# An antibody Fv against a Eubacterium thioredoxin family protein

The target, a thioredoxin family protein from Eubacterium: MIKIIDCYTPWCVACKNTDVIMESIKDIYEKKVEIQKIDMDKHPEIAEKLGVRSVPAVFFIKNGEVQEAVYGVKLLEQYYEILEKLLVEENV

The starting Fv, heavy and light variable domains: VH: EVQLVESGGGLVQPGGSLRLSCVASGFTIGQSYMNWVRQAPGKGLEWLSYILRYEGPKYYADSVKGRFTISRDNAKNSMYLQMNSLRAEDTAVYYCVRIDYTTQGGQIYYSSFSWGQGTLVTVSS VL: DIVMTQSPLSLPVTPGEPASISCRSSQSLAVGDQSALDWYLQKPGQSPQLLIYLVSNRFSGVPDRFSGSGSGTDFTLKISRVEAEDVGVYYCMQHLPHRTFGQGTRLEIK

The predicted pose of the binder on its target:
Amino acid sequence: MIKIIDCYTPWCVACKNTDVIMESIKDIYEKKVEIQKIDMDKHPEIAEKLGVRSVPAVFFIKNGEVQEAVYGVKLLEQYYEILEKLLVEENV
Amino acid sequence: EVQLVESGGGLVQPGGSLRLSCVASGFTIGQSYMNWVRQAPGKGLEWLSYILRYEGPKYYADSVKGRFTISRDNAKNSMYLQMNSLRAEDTAVYYCVRIDYTTQGGQIYYSSFSWGQGTLVTVSS
Amino acid sequence: DIVMTQSPLSLPVTPGEPASISCRSSQSLAVGDQSALDWYLQKPGQSPQLLIYLVSNRFSGVPDRFSGSGSGTDFTLKISRVEAEDVGVYYCMQHLPHRTFGQGTRLEIK
């Protein structure tokens, strides 16, 4: 299972586009992923720990370790490439 | 050389069922994004369904969700579309489509994009 | 629920002359500095084929007389000098996030 941390702030207009894509990922991947949305203004300690430079930012975590970080709005296909690679490696 | 060959099309009555097959050669089907696209006679294209790589999650367009099921048999290097509760508006040529991506410098590129020849499904009384 | 609208729906062209096909989406297709818009050609009696992806990237084997441009909601496919082999139906397709085609533009030699 891959944990996804979706970092946003309330005034981030671009983050709404990422939210739509994350909803699609949750629907498609179901139990294979867990998505946690985190407001970086409410949780600056998490932003500092992850090294968040800007929002939207999406972090992919496997076995408690960050495997990849994606900044900005990206295509659903770009997320597919990341997740498909990580899920194959997890099953090995 | 890469080939995709659809089969299983034919004439079927409304409410009936049909299973389409797509046999792949020249690549391993489980390592690609595989898709079904249809085209009604004299009409445009509709992207129906896809299955992601390996143990792949599936997507369905609203027009077919709950009636159609995409599946893959990696041992036979084949993809299927099970079509149930068929309607007249499902009459179309059905295409099997392969897509592969590559990523360079944070950008996505199509590294493969192949279509089969299509198989005709006619839903008529 | 993104609607893709193409114009013209029919495009007669004299060989050797340029052609231009417009595609408009009901919502912005922008994804960062990219747009989720591809172009396809279906030649008579053939399966569709990819021409251009992400607005302006020509797919492998596509001649450089084909070019794409646009952003947001308005996109254009151009053919600098139409050849007889370019006859067919051209489709734009959005994928933000799931794929929807325009209704098609039939290009014919007049």

## The site

The site took in a helical stretch from Lys16 to Tyr29, a loop from Val73 to Leu75, and a helix bearing Leu76, Tyr80 and the acids Glu77, Glu81 and Glu84. Every structure and binding effect here was computed, and none was measured.

Binder residues are marked HC or LC and numbered sequentially along each chain; unmarked residues belong to the target. Each variant was built on the best design so far, the incumbent, and compared with it.

## Around Glu77 and Tyr80

We began with LC Leu54→Ile in CDR-L2 and LC His95→Gln in CDR-L3, and predicted binding moved sharply downward. The leucine had rested against Leu75, and the histidine had hydrogen-bonded to Glu77. Both substitutions looked mild, yet the variant had no reliable pose, so its contacts could not tell us why it fell.

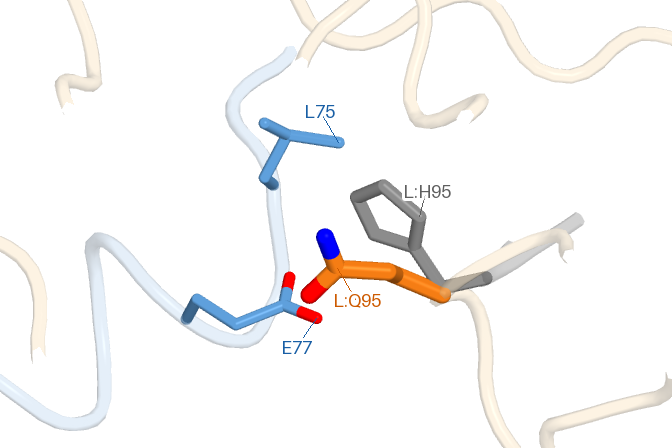
LC His95→Gln near Leu75 and Glu77, laid onto the earlier pose, with the old side chain gray, the new one orange and target residues blue. Only one of the repeated predictions is pictured each time, with dashes for its possible hydrogen bonds; the text goes by what most predictions agree on, which may be fewer bonds.

Adding HC Tyr50→Leu and HC Arg53→His, both in CDR-H2, was expected to make binding much weaker. The leucine still touched Tyr80 but had no hydroxyl to hydrogen-bond with it. The histidine, shorter than arginine and mostly neutral, lay against Glu84, without the salt bridge to Glu81 or the backbone hydrogen bond to Glu84. Either side chain could have been responsible.

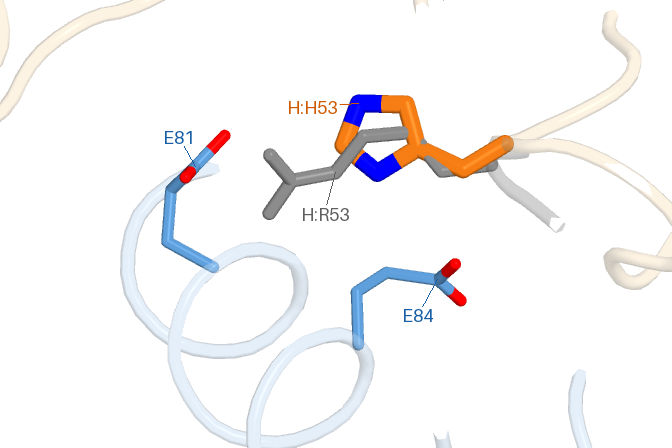
HC Arg53→His beside Glu81 and Glu84.

Next came HC Lys58→Phe in CDR-H2 with LC His95→Trp. Predicted affinity worsened greatly. The phenylalanine packed against Ile28, which the lysine had only grazed, and the tryptophan traded the Glu77 hydrogen bond for contact with Leu75. The pose shifted, and HC Tyr33 and HC Tyr50 lost their hydrogen bonds to Glu81 and Tyr80. The added greasy contact apparently could not pay for that rearrangement.

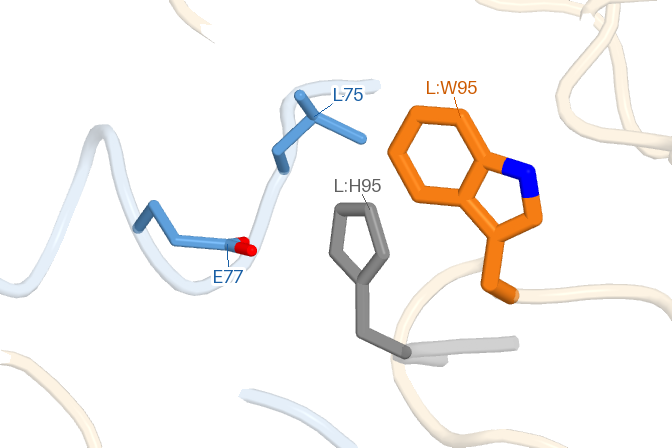
LC His95→Trp with Leu75 and Glu77.

Consider HC Glu55→Asp in CDR-H2 with LC Ala36→Leu in CDR-L1. Modelled affinity was lowered a long way. The glutamate had made a backbone hydrogen bond with Lys32, and the alanine had just brushed Leu75. A leucine may have crowded that spot, but with no dependable pose this remained a guess.

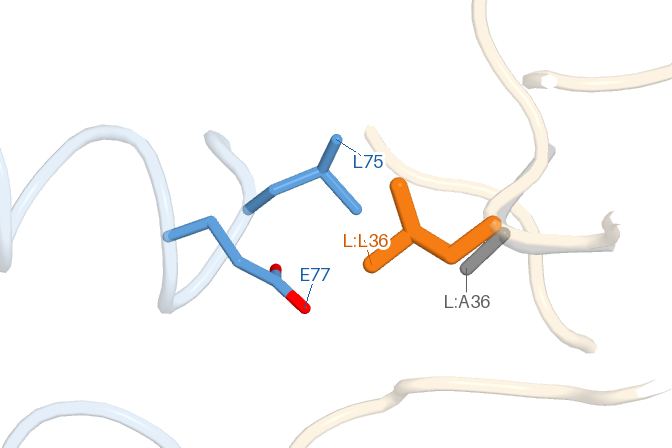
LC Ala36→Leu near Leu75 and Glu77, laid onto the earlier pose.

According to the prediction, HC Tyr33→His in CDR-H1 and LC His98→Met in CDR-L3 made the binder far worse at holding the target. The tyrosine had packed against Tyr80 and Glu81 and hydrogen-bonded to the latter, whereas the smaller ring hardly reached Glu77 and Glu81. The methionine swapped faint contacts around Ser24 and Ile28 for a faint one with Val20. CDR-H2 also loosened at Tyr80 and Glu84, suggesting a disturbance across this helix.

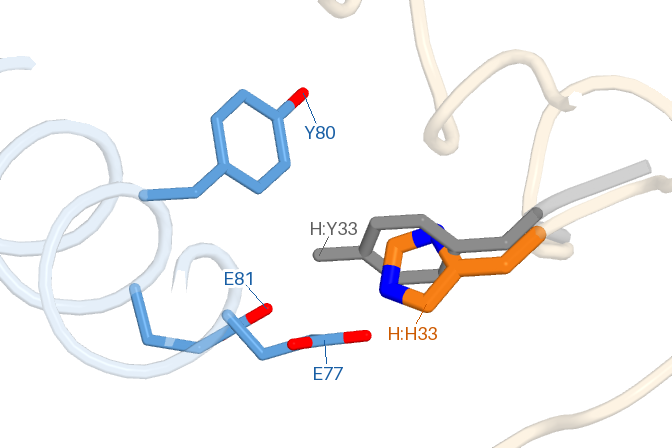
HC Tyr33→His with Glu77, Tyr80 and Glu81, the old binder laid onto the new pose.

For HC Tyr101→Ala in CDR-H3 and LC Val31→Ser in CDR-L1, the computed verdict was a steep decline. The tyrosine had covered Glu77 and Glu81, and the valine had nestled against Val73, Lys74 and Leu75. No trustworthy pose emerged. Stripping nonpolar surface from both places was a plausible cause.

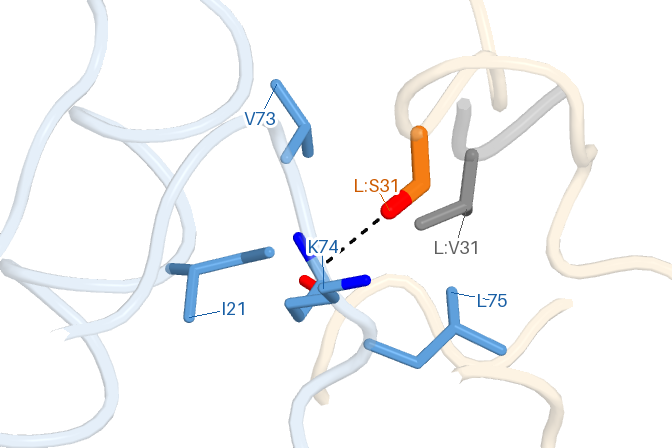
LC Val31→Ser with Ile21, Val73, Lys74 and Leu75.

With HC Tyr33→Val and HC Arg53→Asn, modelled binding moved downward. The valine made no lasting contact, and the uncharged asparagine only skimmed Glu84, so both side chains let go of Glu81. HC Thr103 picked up a hydrogen bond to that acid, but seemingly could not stand in for a ring and a positive charge. LC His95 also lost its bond to Glu77.

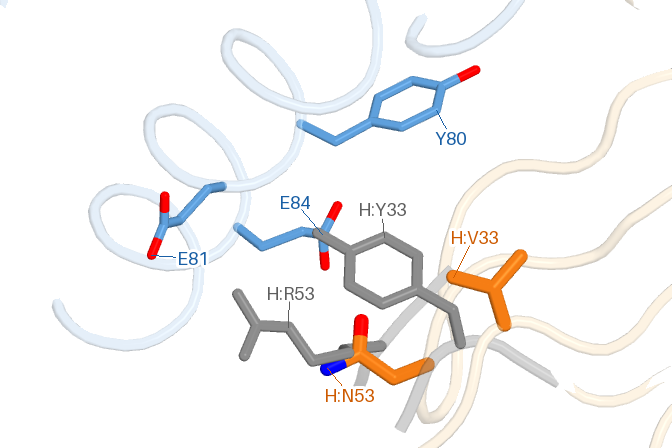
HC Tyr33→Val and HC Arg53→Asn with Tyr80, Glu81 and Glu84.

## CDR-H3 and the stretch from Lys74 to Glu81

Introducing HC Arg53→Gly and, in CDR-H3, HC Gly106→Asp was predicted to weaken binding. The aspartate formed a salt bridge with Lys74 in place of a backbone hydrogen bond to Gln78, and HC Lys65 paired with Asp27. But the arginine's bridge to Glu81 was gone, and HC Tyr33 came away from Tyr80 and Glu81. New charge pairs elsewhere did not appear to replace that grip.

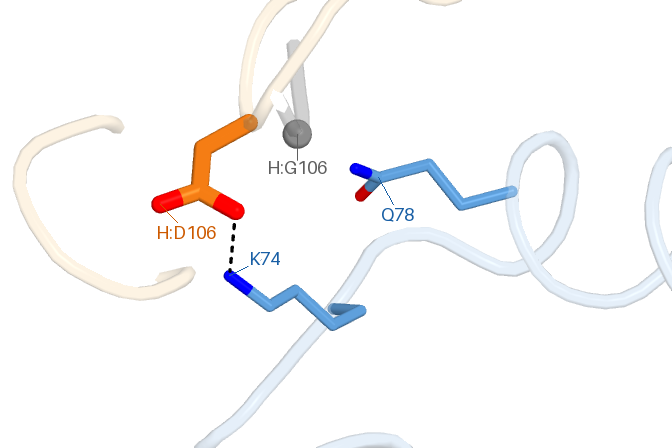
HC Gly106→Asp with Lys74 and Gln78.

Then came HC Ile108→Val in CDR-H3 with LC Gly32→Ile in CDR-L1. Predicted affinity was roughly maintained, and the incumbent stayed. The smaller valine kept Gln78 and exchanged Glu77 for Leu75. The new isoleucine made a backbone-to-backbone hydrogen bond with Val73, which the glycine had scarcely met. HC Arg53 switched its salt bridge from Glu81 to Glu84, and HC Tyr33 lost its hydrogen bond. Gains and losses seemed to cancel.

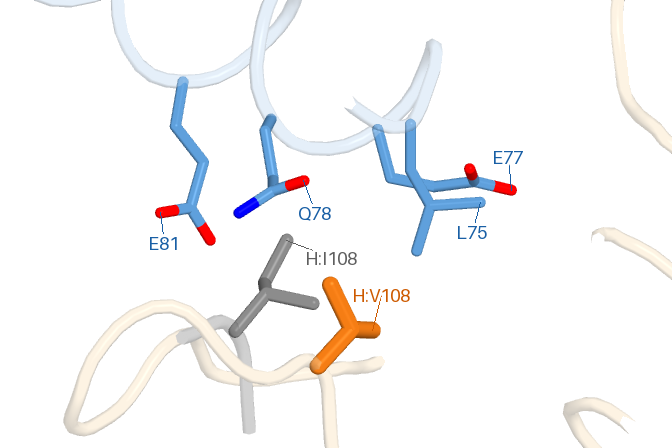
HC Ile108→Val with Leu75, Glu77, Gln78 and Glu81.

Take HC Thr103→Ile in CDR-H3 with LC Ala36→Gly. Computed affinity was raised, and this variant became the incumbent. The threonine had hardly touched Glu81, while the isoleucine packed against both Gln78 and Glu81. Even polar side chains have carbon stems that a hydrophobic neighbor can cover. The glycine, like the alanine, only grazed Leu75. HC Arg53 gained a salt bridge to Glu84, and HC Lys65 one to Asp27. The new packing offered a likely explanation, though neither substitution was tested alone.

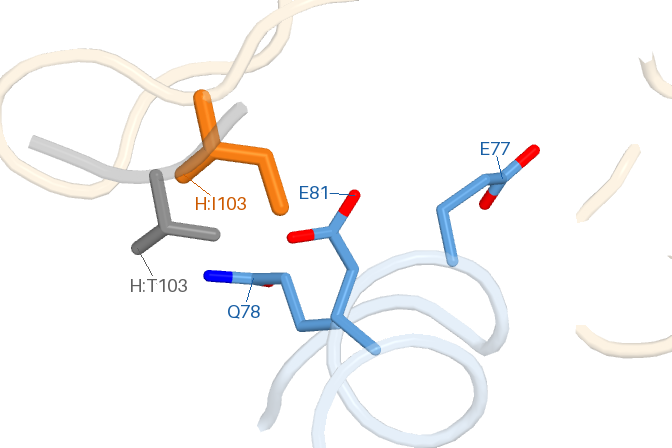
HC Thr103→Ile with Glu77, Gln78 and Glu81.

## CDR-H2 and the light chain's Asn17 edge

In the prediction, HC Glu55→Val and, in CDR-L1, LC Ala30→Asp left the binder worse at holding the target. The glutamate had no stable contact in this incumbent, and the valine found Leu87. The aspartate kept the alanine's backbone hydrogen bond to Asn17. At Glu84, HC Leu52 replaced HC Tyr54, and LC His95 bonded to Glu77. These contacts did not explain the drop.

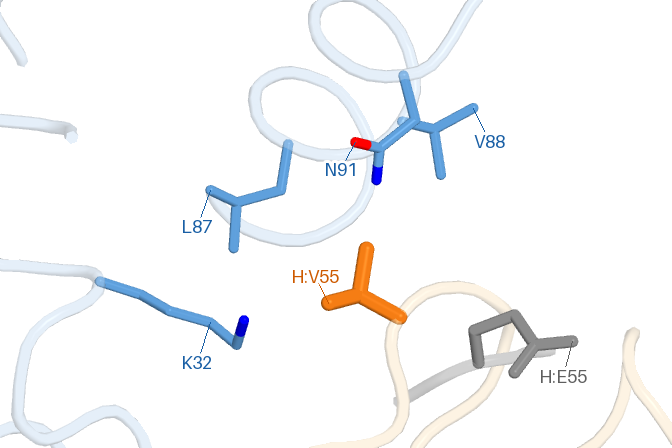
HC Glu55→Val with Lys32, Leu87, Val88 and Asn91.

The modelled verdict on HC Tyr50→Phe with LC Ser28→Lys, in CDR-L1, was a large loss. The phenylalanine packed against Ile28 and Tyr80 but lacked the hydroxyl that had bonded to Tyr80. Meanwhile, the backbone hydrogen bonds to Asn17 from LC positions 28 and 30 both disappeared. Polar anchors had gone from both chains, and either loss may have mattered.

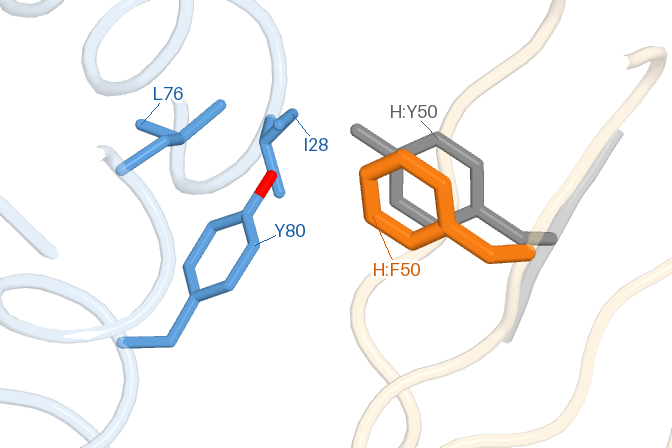
HC Tyr50→Phe with Ile28, Leu76 and Tyr80.

With LC Ala30→Asp again, now alongside LC Pro97→Gly in CDR-L3, predicted binding moved upward, and both substitutions passed into the new incumbent. The aspartate once more kept the backbone bond to Asn17. The glycine gave up the proline's packing against Val20, but neighboring LC Leu96 took that over, and HC Tyr50 reached Ile28. A more flexible loop may have settled better on the helix. The aspartate had now appeared in both a predicted loss and a predicted gain, so its own effect stayed unclear.

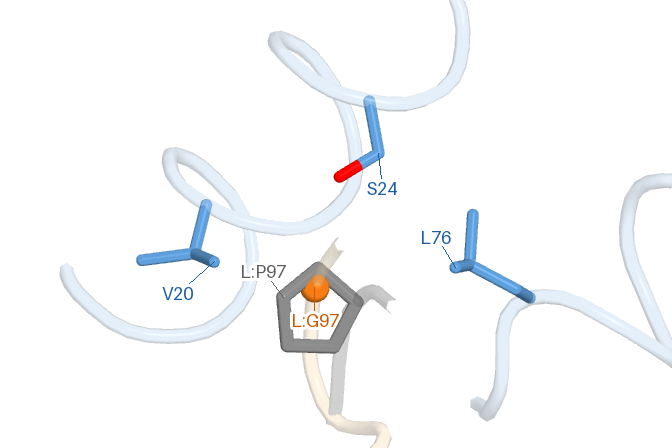
LC Pro97→Gly with Val20, Ser24 and Leu76.

## CDR-L3 and its heavy-chain neighbors

Adding LC Leu96→Tyr and LC His98→Gln, both in CDR-L3, was expected to weaken binding greatly. The leucine had lain across Asn17, Val20 and Ile21; the tyrosine hydrogen-bonded to Asn17 but left the hydrophobic pair. The histidine had packed against Ser24 and Ile28 and bonded to Asp27, whereas the glutamine made only glancing contacts. HC Arg53 also lost its bridge to Glu84. The loop had probably lost its close fit.

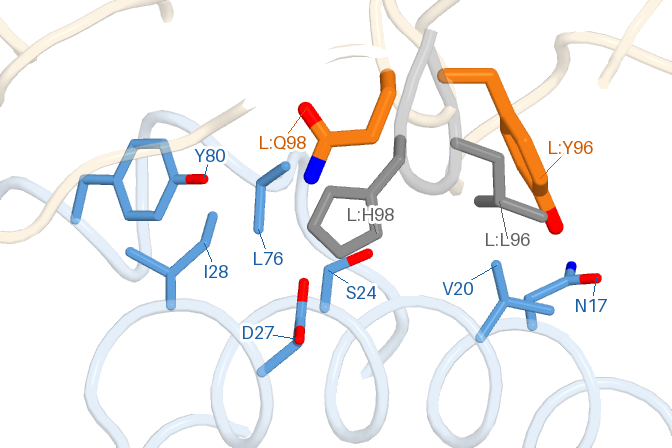
LC Leu96→Tyr and LC His98→Gln along Asn17, Val20, Ser24, Asp27 and Ile28.

We then had HC Arg53→His with LC Leu96→Glu. Predicted affinity worsened severely, and no credible pose was found. The arginine had bridged both Glu81 and Glu84, which a histidine could hardly match, and the glutamate would have brought a charge up to Val20 and Ile21. Both were plausible causes.

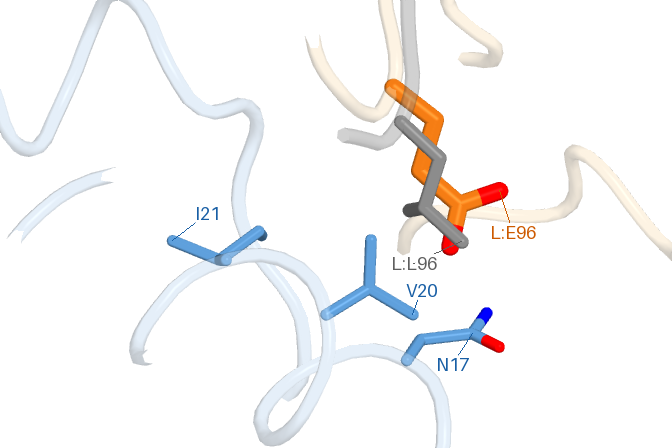
LC Leu96→Glu with Asn17, Val20 and Ile21.

Now consider HC Tyr101→Phe with LC Arg99→Pro in CDR-L3. Computed affinity was lowered. The phenylalanine still packed against Glu77 but could not hydrogen-bond to its backbone as the tyrosine had. The proline lost the arginine's salt bridge to the same residue and made no lasting contact. Packing alone seemed a poor way to hold Glu77.

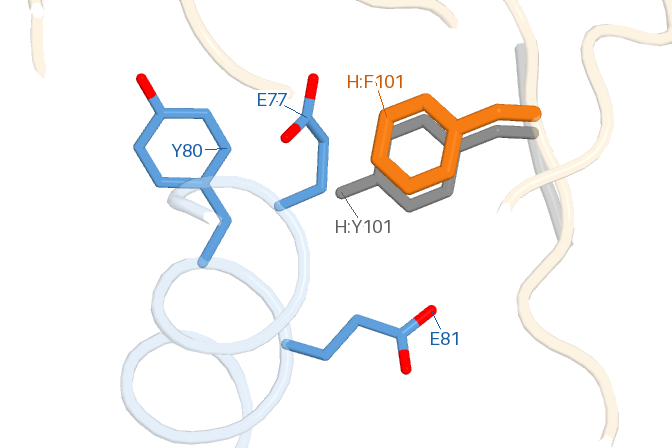
HC Tyr101→Phe with Glu77, Tyr80 and Glu81.

By the prediction, HC Tyr50→Trp and HC Tyr59→Leu, both in CDR-H2, made the binder much worse at holding the target. The tryptophan lay against Tyr80 without the hydrogen bond or the Ile28 contact, and the leucine touched Ile28 where its predecessor had touched Asp27. LC His98 and LC Ser28 lost their bonds to Asp27 and Asn17. As with leucine and phenylalanine at HC position 50, the missing hydroxyl was a suspect, though it was never removed alone.

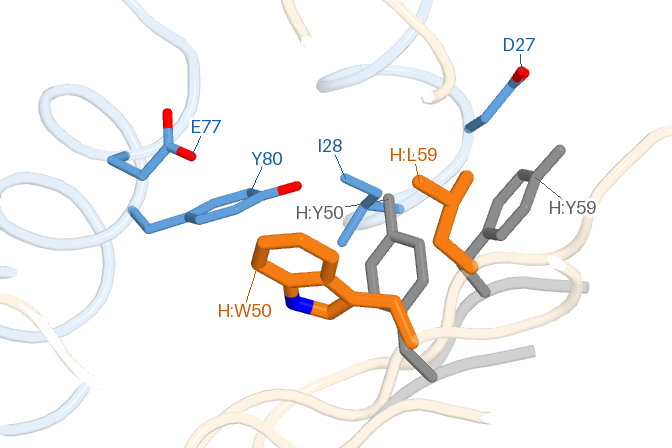
HC Tyr50→Trp and HC Tyr59→Leu with Asp27, Ile28, Glu77 and Tyr80.

## The whole interface

The best design overall carried HC Thr103→Ile, LC Ala30→Asp, LC Ala36→Gly and LC Pro97→Gly. It was predicted to bind better than the start, with a confidently modelled interface.

Its sequence: VH: EVQLVESGGGLVQPGGSLRLSCVASGFTIGQSYMNWVRQAPGKGLEWLSYILRYEGPKYYADSVKGRFTISRDNAKNSMYLQMNSLRAEDTAVYYCVRIDYTIQGGQIYYSSFSWGQGTLVTVSS VL: DIVMTQSPLSLPVTPGEPASISCRSSQSLDVGDQSGLDWYLQKPGQSPQLLIYLVSNRFSGVPDRFSGSGSGTDFTLKISRVEAEDVGVYYCMQHLGHRTFGQGTRLEIK

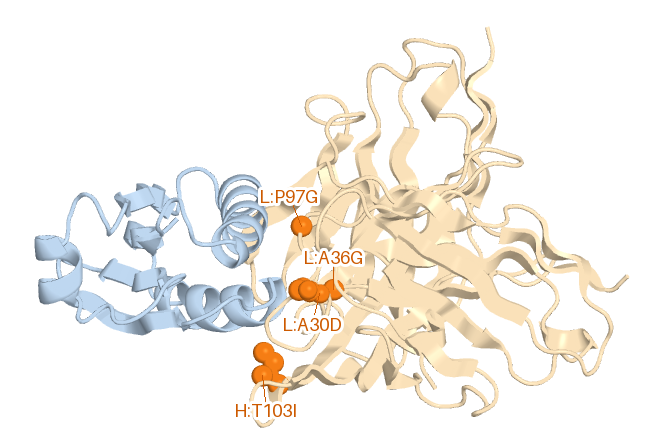
The final complex, with the target pale blue, the binder pale orange and side chains that differ from the start as orange spheres.

So what did this target want? Every variant paired two substitutions, so these preferences were inferences. On the acidic helix, the predictions favored long, positive side chains: HC Arg53 for Glu81 and Glu84, and LC Arg99 for Glu77. They favored tyrosines at HC position 33 for packing against Tyr80, and at HC positions 50 and 101 for hydrogen bonds to Tyr80 and the Glu77 backbone. The hydrophobic HC Ile103 suited the stems of Glu77, Gln78 and Glu81.

Elsewhere, the favored design set aliphatic side chains on nonpolar patches, with LC Leu96 on Val20 and Ile21, LC Val31 and LC Leu54 at Leu75, and HC Leu52 and HC Pro57 on Ile28 and Tyr29. Polar partners held the edge, with LC His98 at Asp27 and CDR-L1 at Asn17, while LC positions 36 and 97 accepted glycine.

The predictions argued against removing the arginines' charges, replacing those tyrosines even with other aromatics, putting a polar ring or an acid at LC position 96, or giving up existing hydrogen bonds for extra hydrophobic contact.